# Mutating a two-helix minibinder against SarZ

A phenylalanine on a loop of the target meets side chains from both helices of the starting minibinder. The target is SarZ, a helix-turn-helix transcriptional regulator from Bacillales. No measurements of binding enter into this account; every structure and every effect is a prediction.

Target sequence: MDNQLDQSKIEHIIQVCACANLRTVSGSLTQLYNRLLKPSGLKITQYYMLGNIFCFPNISISKLGELMLLDQTTVTRNLNILKESAYVTIMRDEYDSRTKIVSITETGIEKLNEAEPILSHVQNIVEESFGKKEYSDLVNKLEGLQKVIEEYDRKVQ

Starting binder: MTFTKSELKRMQRRYQKYKSEYEKLIKRLKKSGGSLAARYMIRFAEKEITRLEPMLAWVKKQLLLQ

Computed backbone of the complex, before any changes:
């Protein structure tokens, strides 16, 4: 092989890259869940954002991004959609005006209650179609990979 | 400090409430098993409790100074 870049080496690394493979499957799953979740009126990211706001009352916008592993642009875009639908309110913290906090509304809680059985049904379809054991094995392997990532991050600190 | 006694008491109740709610959430998530998502939420809630503890201690100290 000469000193020039070999296209077959690039094609190989793309095929084995953990990040590329996981992003592809995640994108495909997101499109599938959004399609099946359409009767709920929520996209999957919005459902989870609303759920996290419900579980962590008065969470700051920056903490919400940290919790969901989303960049600020994605958080802001989806949060504005939830605000426009009146599912959340965004207010400045009473004791720190530099901090914006998010609260779920009664209408937002009603939307979560409405959407939950739809998401549960979608999840069951995916688990049945893939195989319940196969899905469980996948989740375990994802947990294993996550632990490797966390171990590496701890050593870099 | 510039906070009134009433404001400090309200802050104290607020921080205590959040800490209690996060502790309850952790217990529920641990009871339902160890999924990746649940583990991540537990760690996040634990970090928030750790952050709230010095804030609560600071408020208690300010109340004693009044």
């Amino acid at each position: 092989m000469d000193n020039q870049l070999d296209q077959s080496k690039i094609e190989h690394i793309i095929q084995v890259c953990a990040c590329a493979n996981l992003r592809t499957v995640s994108g495909s799953l997101t499109q599938l869940y959004n399609r099946l979740l359409k009767p709920s009126g929520l996209k999957i990211t919005q459902y989870y954002m609303l759920g996290n706001i419900f579980c962590f009352p008065n969470i700051s916008i920056s903490k919400l991004g940290e919790l969901m592993l989303l960049d600020q642009t994605t958080v802001t875009r989806n949060l504005n959609i939830l605000k426009e639908s009146a599912y959340v309110t965004i207010m400045r913290d009473e004791y720190d005006s530099r901090t914006k906090i998010v609260s779920i509304t009664e209408t937002g809680i009603e939307k979560l209650n409405e959407a939950e059985p739809i998401l549960s049904h979608v999840q069951n379809i995916v688990e049945e179609s893939f195989g319940k054991k196969e899905y469980s094995d996948l989740v375990n392997k994802l947990e294993g990979l996550q632990k490797v990532i966390e171990e590496y991050d701890r050593k870099v600190q | 400090m510039t906070f009134t006694k009433s404001e400090l008491k309200r802050m104290q109740r607020r921080y205590q409430k959040y800490k209690s709610e996060y502790e309850k959430l952790i217990k529920r998530l641990k009871k339902s098993g160890g999924s990746l998502a649940a583990r991540y939420m537990i760690r996040f809630a634990e970090k928030e409790i750790t952050r709230l503890e010095p804030m609560l201690a600071w408020v208690k100290k300010q109340l004693l100074l009044q």

That phenylalanine is target F56, and binder Y22, L25, F44 and A45 gather around it. Binder helix 2 also runs past target K63, E66 and L67, and its first turns meet the target helix bearing E143, Q146 and E150. Helix 1 reaches the target loop containing D93 and Y95. Every mutation is in the binder, and each trial is compared with the reference, the best design up to that point.

## Trial 1: M11K

M11, in helix 1, rests against target Y95. The M11K mutant is predicted to bind less avidly than the reference.

The lysine finds no lasting partner, and binder F3, R14 and Y18 lose their contacts with target Y95, D93 and N58, respectively. A charged side chain probably makes a poor cover for the tyrosine ring, loosening this end of the interface. The starting design remains the reference.

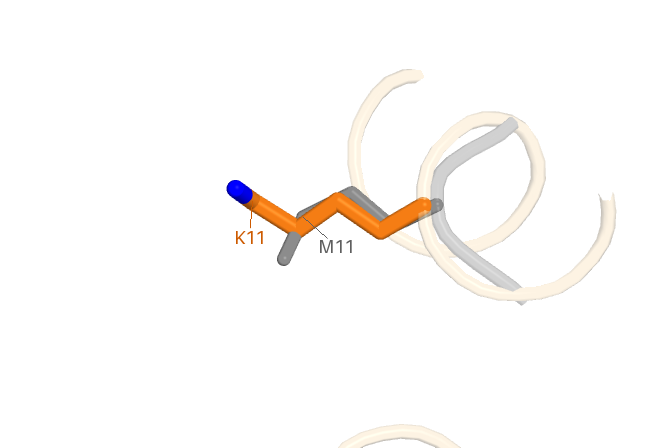
M11K, with the old binder laid onto the new pose, the old side chain gray and the new one orange; target residues, blue in these close-ups, are too distant to appear. Here and below, any dashes link polar atoms that lie close in one sampled model; only those that persist from model to model count as bonds in the text.

## Trial 2: S35K and L36K

S35, in the loop between the helices, grazes target E143. L36, at the start of helix 2, makes a backbone hydrogen bond to E143 and leans on target Q146. For predicted binding, the pair is detrimental.

The mutant cannot be placed on the target with confidence, so its contacts offer no explanation. Two lysines might seem to suit a nearby glutamate, but opposite charge is evidently not enough here. Neither is kept.

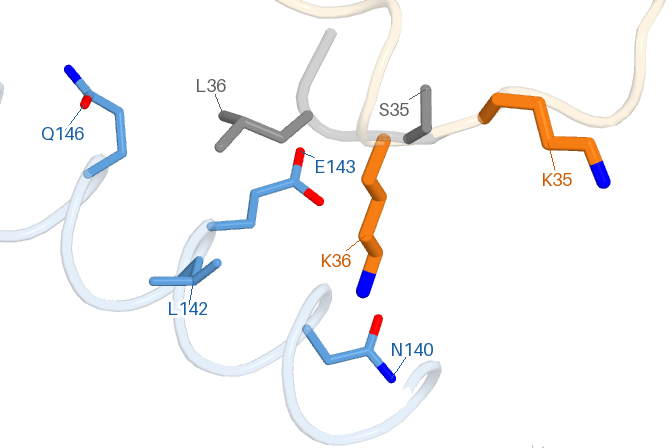
S35K and L36K with target N140, L142, E143 and Q146.

## Trial 3: S35V

Binder S35, with its faint contact to target E143, now changes alone. In the model, S35V has no appreciable effect on binding.

The valine settles against target V139, while binder E7 and R10 pick up target Y95, and binder R39 touches target K147. A small hydrophobic residue appears to be tolerated, but the added contacts bring no clear gain, and the reference stands.

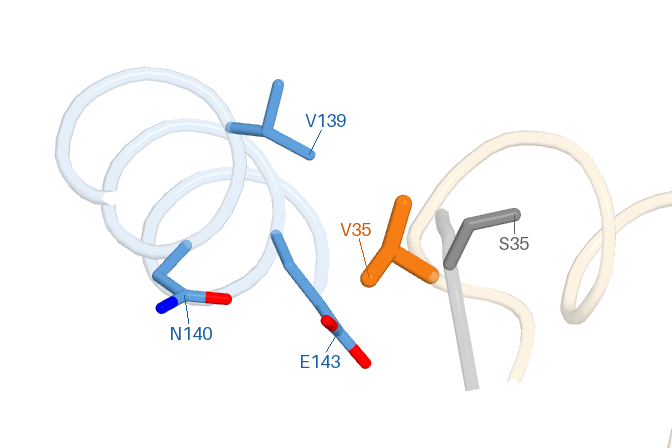
S35V with target V139, N140 and E143.

## Trial 4: G34L and Y40F

Loop residue G34 only brushes target E143. Y40, in helix 2, lies against target L67 and L69 and hydrogen-bonds to the backbone of E66. In silico, the variant's affinity is on par with the reference.

L34 has no stable contact. F40, lacking the hydroxyl, gives up the hydrogen bond and sits against target L69 and Q146, while binder R10 gains a hydrogen bond to target Y95. The tyrosine's bond seems dispensable in this setting. Neither mutation is carried forward.

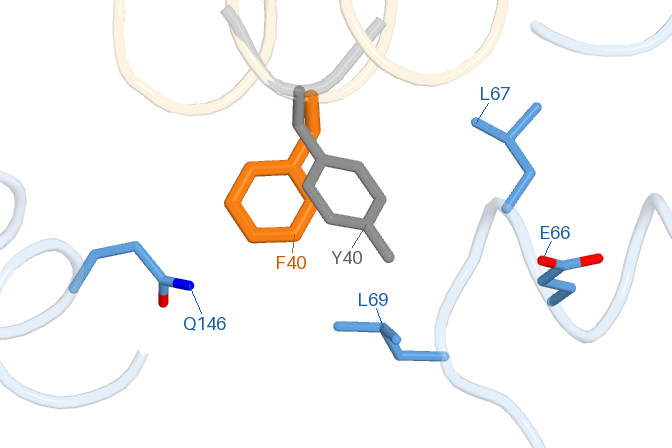
Y40F with target E66, L67, L69 and Q146.

## Trial 5: M55R

Binder M55, late in helix 2, has no consistent contact with the target. The M55R mutant is expected to bind more avidly than the reference.

R55 forms a salt bridge with target D93 and lies against Y95. Arginine suits such a spot, since its flat, charged tip can pair with a carboxylate or rest on a ring, and this probably explains the gain. Binder W58 also meets target Y95, and binder Y18 meets target P57. In exchange, binder R14 loses its bridge to D93, F3 leaves Y95, and E48 eases away from target K63. M55R becomes the reference.

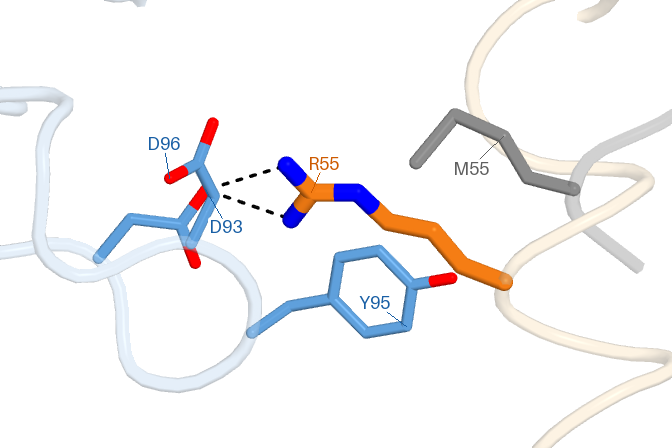
M55R with target D93, Y95 and D96.

## Trial 6: E53K

E53, in helix 2, does not engage the target. For predicted binding, E53K is neutral.

The lysine does not engage it either, which is likely why a full reversal of charge matters so little. E53 stays.

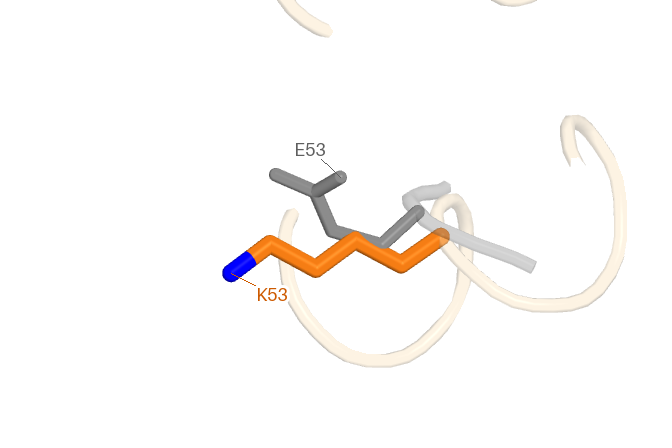
E53K, with no target residue near enough to be drawn.

## Trial 7: L36P and F44I

L36 touches target E143 and Q146 and bonds to E143 through its backbone. F44, midway along helix 2, contacts target F56, I59, K63 and L67. Introduced together, the mutations greatly improve modelled binding.

P36 nestles against target L142, E143 and Q146. Proline has no amide hydrogen to donate, and the backbone bond to E143 now comes from binder S35. I44 keeps target F56, K63 and L67, trading I59 for E66. Binder K47 gains a salt bridge to E66, although binder R39 ends up near the like-charged target K147.

Proline is well suited to a helix's first turn and may stiffen it, while the smaller isoleucine may let helix 2 seat more snugly. The trial cannot divide the credit, and both enter the reference.

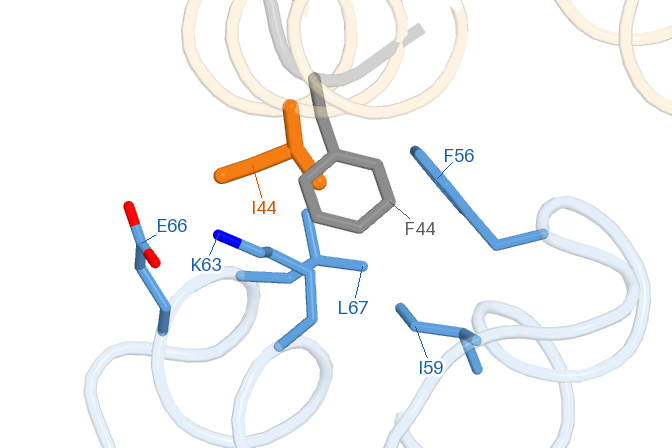
F44I with target F56, I59, K63, E66 and L67.

## Trial 8: Y18N and L25Y

Both sites are in helix 1, where Y18 covers target P57 and N58, and L25 touches target F56. In silico, the variant's affinity declines relative to the reference.

N18 hydrogen-bonds to the backbone of target P57, and Y25 contacts target C55 and F56. Binder R10 and Y15 add polar contacts along the target loop from D93 to Y95, but binder Y22 loses P57 and binder M41 loses C55. The new polar bonds may not repay the disturbed packing around F56. Both mutations are dropped.

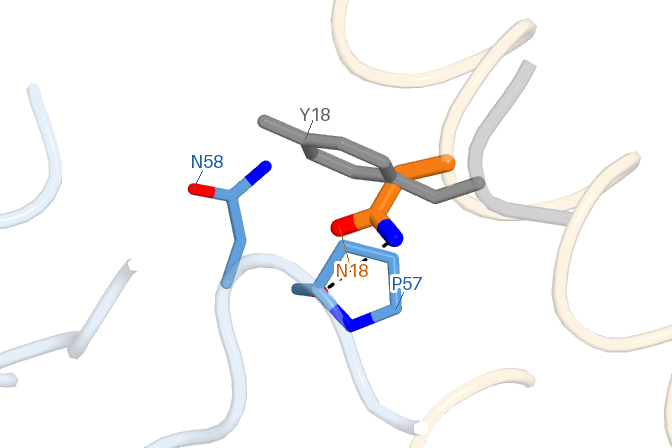
Y18N with target P57 and N58.

## Trial 9: L25I and R55K

Binder L25 sits against target F56, and binder R55 bridges to target D93 while touching Y95. The double mutant is predicted to bind less avidly than the reference.

Both replacements keep their partners, so the contacts explain little. Binder M41 does again lose target C55, as it did when L25 became tyrosine, hinting that leucine's shape supports its neighbor. Lysine may also cover Y95 less well than arginine. The reference is unchanged.

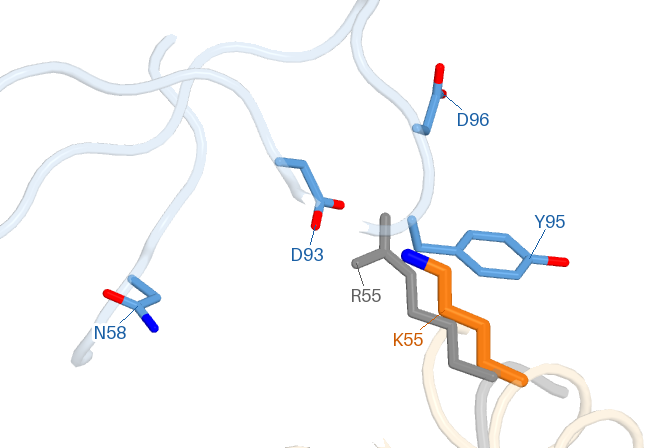
R55K with target N58, D93, Y95 and D96.

## Trial 10: P36H and E48I

P36 fits against target L142, E143 and Q146, whereas E48, in helix 2, now only skims target N58 and K63. For predicted binding, the pair is severely detrimental.

H36 bonds to E143 through its backbone and touches Q146, much as leucine did, but misses L142. Binder S35 and R39 lose contacts with E143, and binder Y18 leaves target P57. I48 gains target F56, I59 and K63, and binder M11 and Y15 engage the target loop around Y95, all without rescuing the design.

Losing the proline is a plausible cause, though a branched hydrophobic residue at 48 could also shift the helix. Neither mutation is retained.

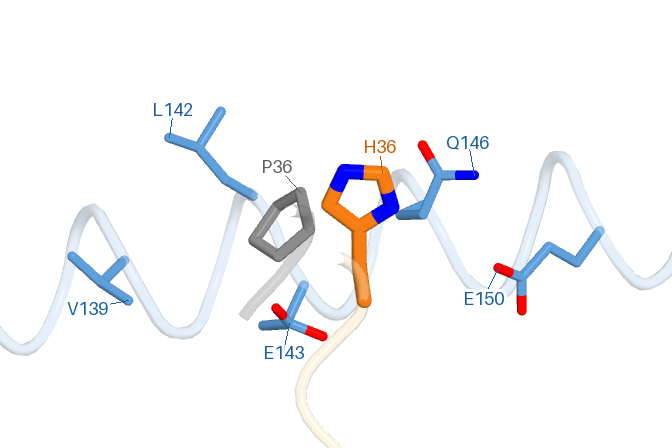
P36H with target V139, L142, E143, Q146 and E150.

## Trial 11: G34Q and R55F

G34 lies at the fringe of target V139 and E143, and binder R55 engages target D93 and Y95. Together, these mutations impair modelled binding.

F55 still touches Y95 but cannot form the salt bridge. Q34 rests on E143, and binder S35 loses its backbone bond there. Since position 34 accepted leucine in trial 4, the missing charge at 55 is the likelier cause, though it is not isolated. The reference stands.

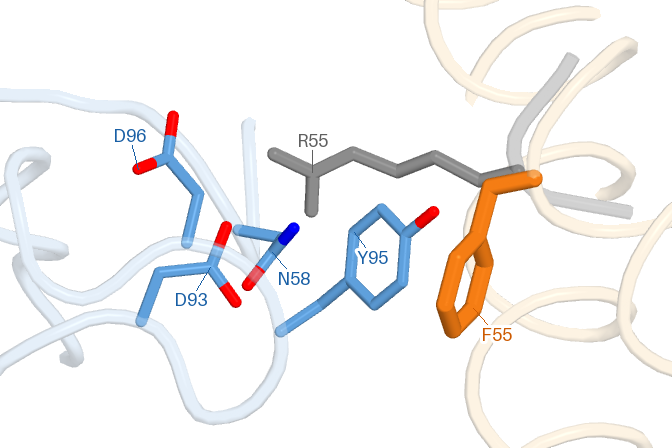
R55F with target N58, D93, Y95 and D96.

## Trial 12: S35D and A45M

S35 makes its backbone bond to target E143, and A45, in helix 2, sits against target F56. In silico, the variant's affinity falls far below that of the reference.

No reliable pose emerges, so any reason is conjecture. Aspartate would bring a negative charge close to E143, and methionine may be too large for the space beside F56. Both are discarded.

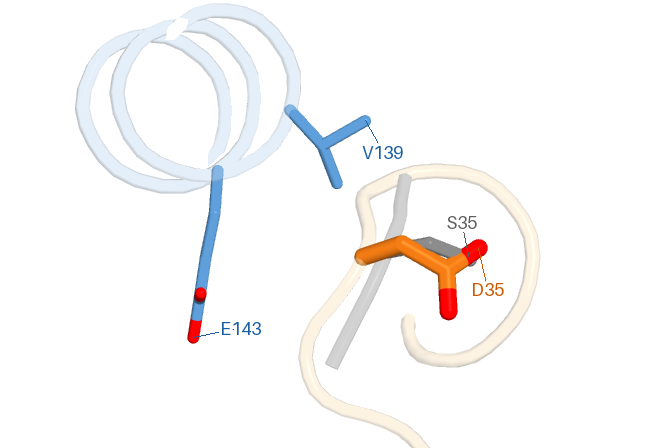
S35D with target V139 and E143.

## Trial 13: Y40Q and K47E

Y40 lies across target L67 and L69. K47, in helix 2, pairs with target E66 but is also close to the positive target K63. The double mutant is expected to bind more avidly than the reference.

Q40 keeps L67 and hydrogen-bonds to the backbone of E66, while binder S35 loses its bond to target E143. E47 reverses the lysine's arrangement, pairing with K63 and sitting near the like-charged E66.

K63 may be the more useful partner, particularly as binder R43 can satisfy E66, which it does in this design. Glutamine may also fit position 40 more easily than a ring. Their separate effects are unknown, and both join the reference.

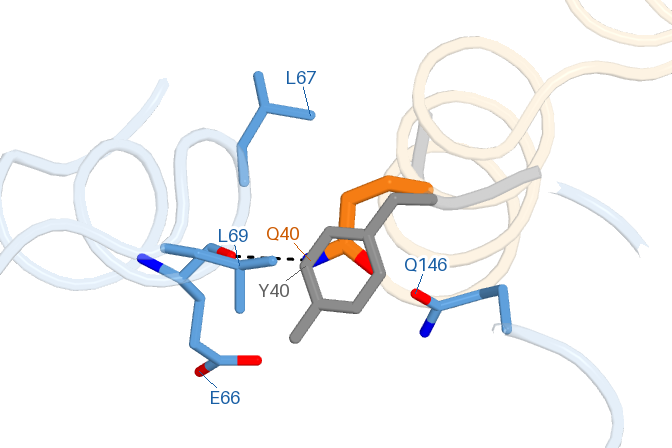
Y40Q with target E66, L67, L69 and Q146.

## Trial 14: G34S

G34 has only a glancing contact with target E143. For predicted binding, G34S is neutral.

The serine hydrogen-bonds to E143, and binder R39 gains a salt bridge with it while moving away from target K147. These bonds are probably exposed to water, which competes for them and limits their worth. Glycine stays.

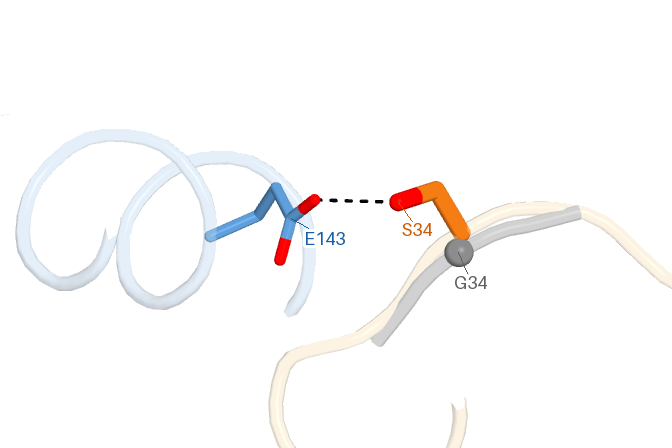
G34S with target E143.

## Trial 15: R51F and W58Q

In helix 2, R51 is at the margin of target N58 and D93, and W58 touches target Y95. Introducing both mutations leaves modelled binding essentially unchanged.

F51 just reaches N58, and Q58 maintains the contact with Y95. Binder F3 and M11 also move onto Y95, with F3 touching target E94 as well. This edge of the interface seems to accept several arrangements. Neither mutation is adopted.

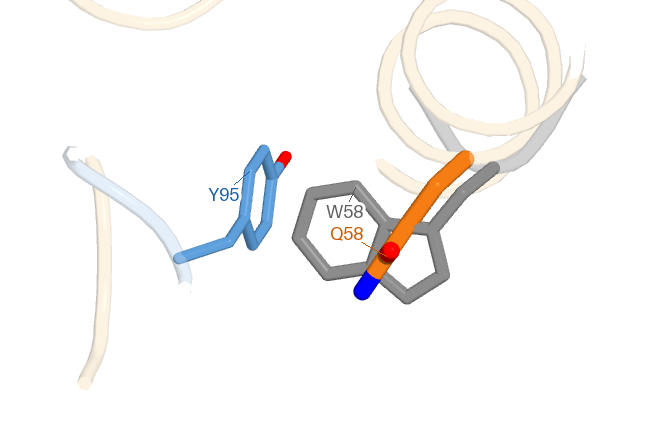
W58Q with target Y95.

## Trial 16: M11F and G34S

Binder M11 now only grazes target E94, as binder G34 does target E143. In silico, the variant's affinity matches the reference.

F11 rests on E94, joined by binder F3 and Y15. S34 again bonds to E143, and binder R39 again withdraws from target K147. Because G34S alone was neutral, M11F probably contributes little either. The reference stands.

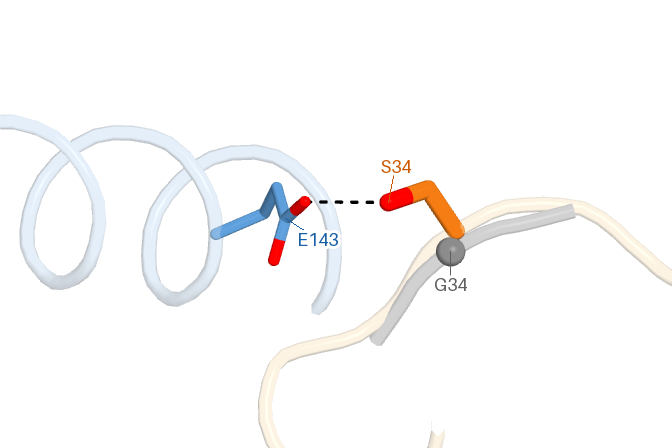
G34S with target E143.

## The final design

The best design is the one from trial 13, carrying L36P, Y40Q, F44I, K47E and M55R. Its interface is modelled with confidence, and it is predicted to bind far better than the starting binder.

Final binder: MTFTKSELKRMQRRYQKYKSEYEKLIKRLKKSGGSPAARQMIRIAEEEITRLEPRLAWVKKQLLLQ

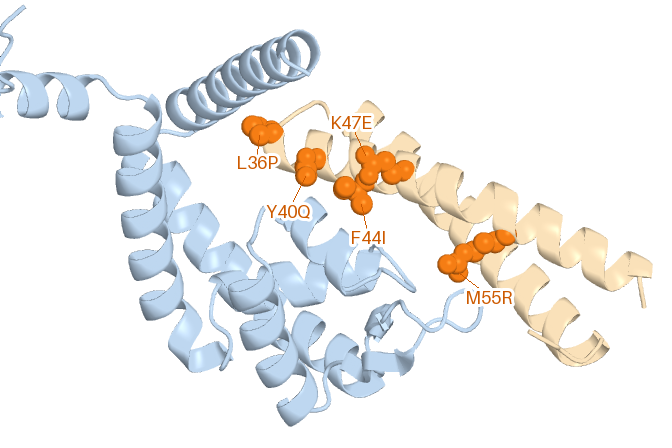
The whole final complex, with the target pale blue, the binder pale orange and the side chains that differ from the start shown as orange spheres.

## What SarZ wants from a binder

The predictions favor a close-fitting hydrophobic center around target F56, P57 and L67, supplied by binder Y18, Y22, L25, M41, I44 and A45. Variants that altered 18, 25 or 45 all fared worse, though always with a second mutation present. The largest predicted gain pairs isoleucine at 44 with proline at 36, which fits against target L142, E143 and Q146.

Around this center, the predictions favor well-placed polar side chains. Arginine at binder 55, facing target D93 and Y95, is the one gain traced to a single mutation. Glutamine at 40, bonded to the target E66 backbone, and glutamate at 47, paired with target K63, are favored together. Binder R14, R39 and R43 bridge to target E94, E150 and E66, respectively.

The results caution against lysine at 11, charged residues at 35, extra bulk at 45, a hydrophobic residue at 48, and replacing P36 or R55, although only the first was tested alone. Positions 34, 51, 53 and 58 appear more permissive, and extra contacts at the rim of the interface often leave predicted affinity where it was.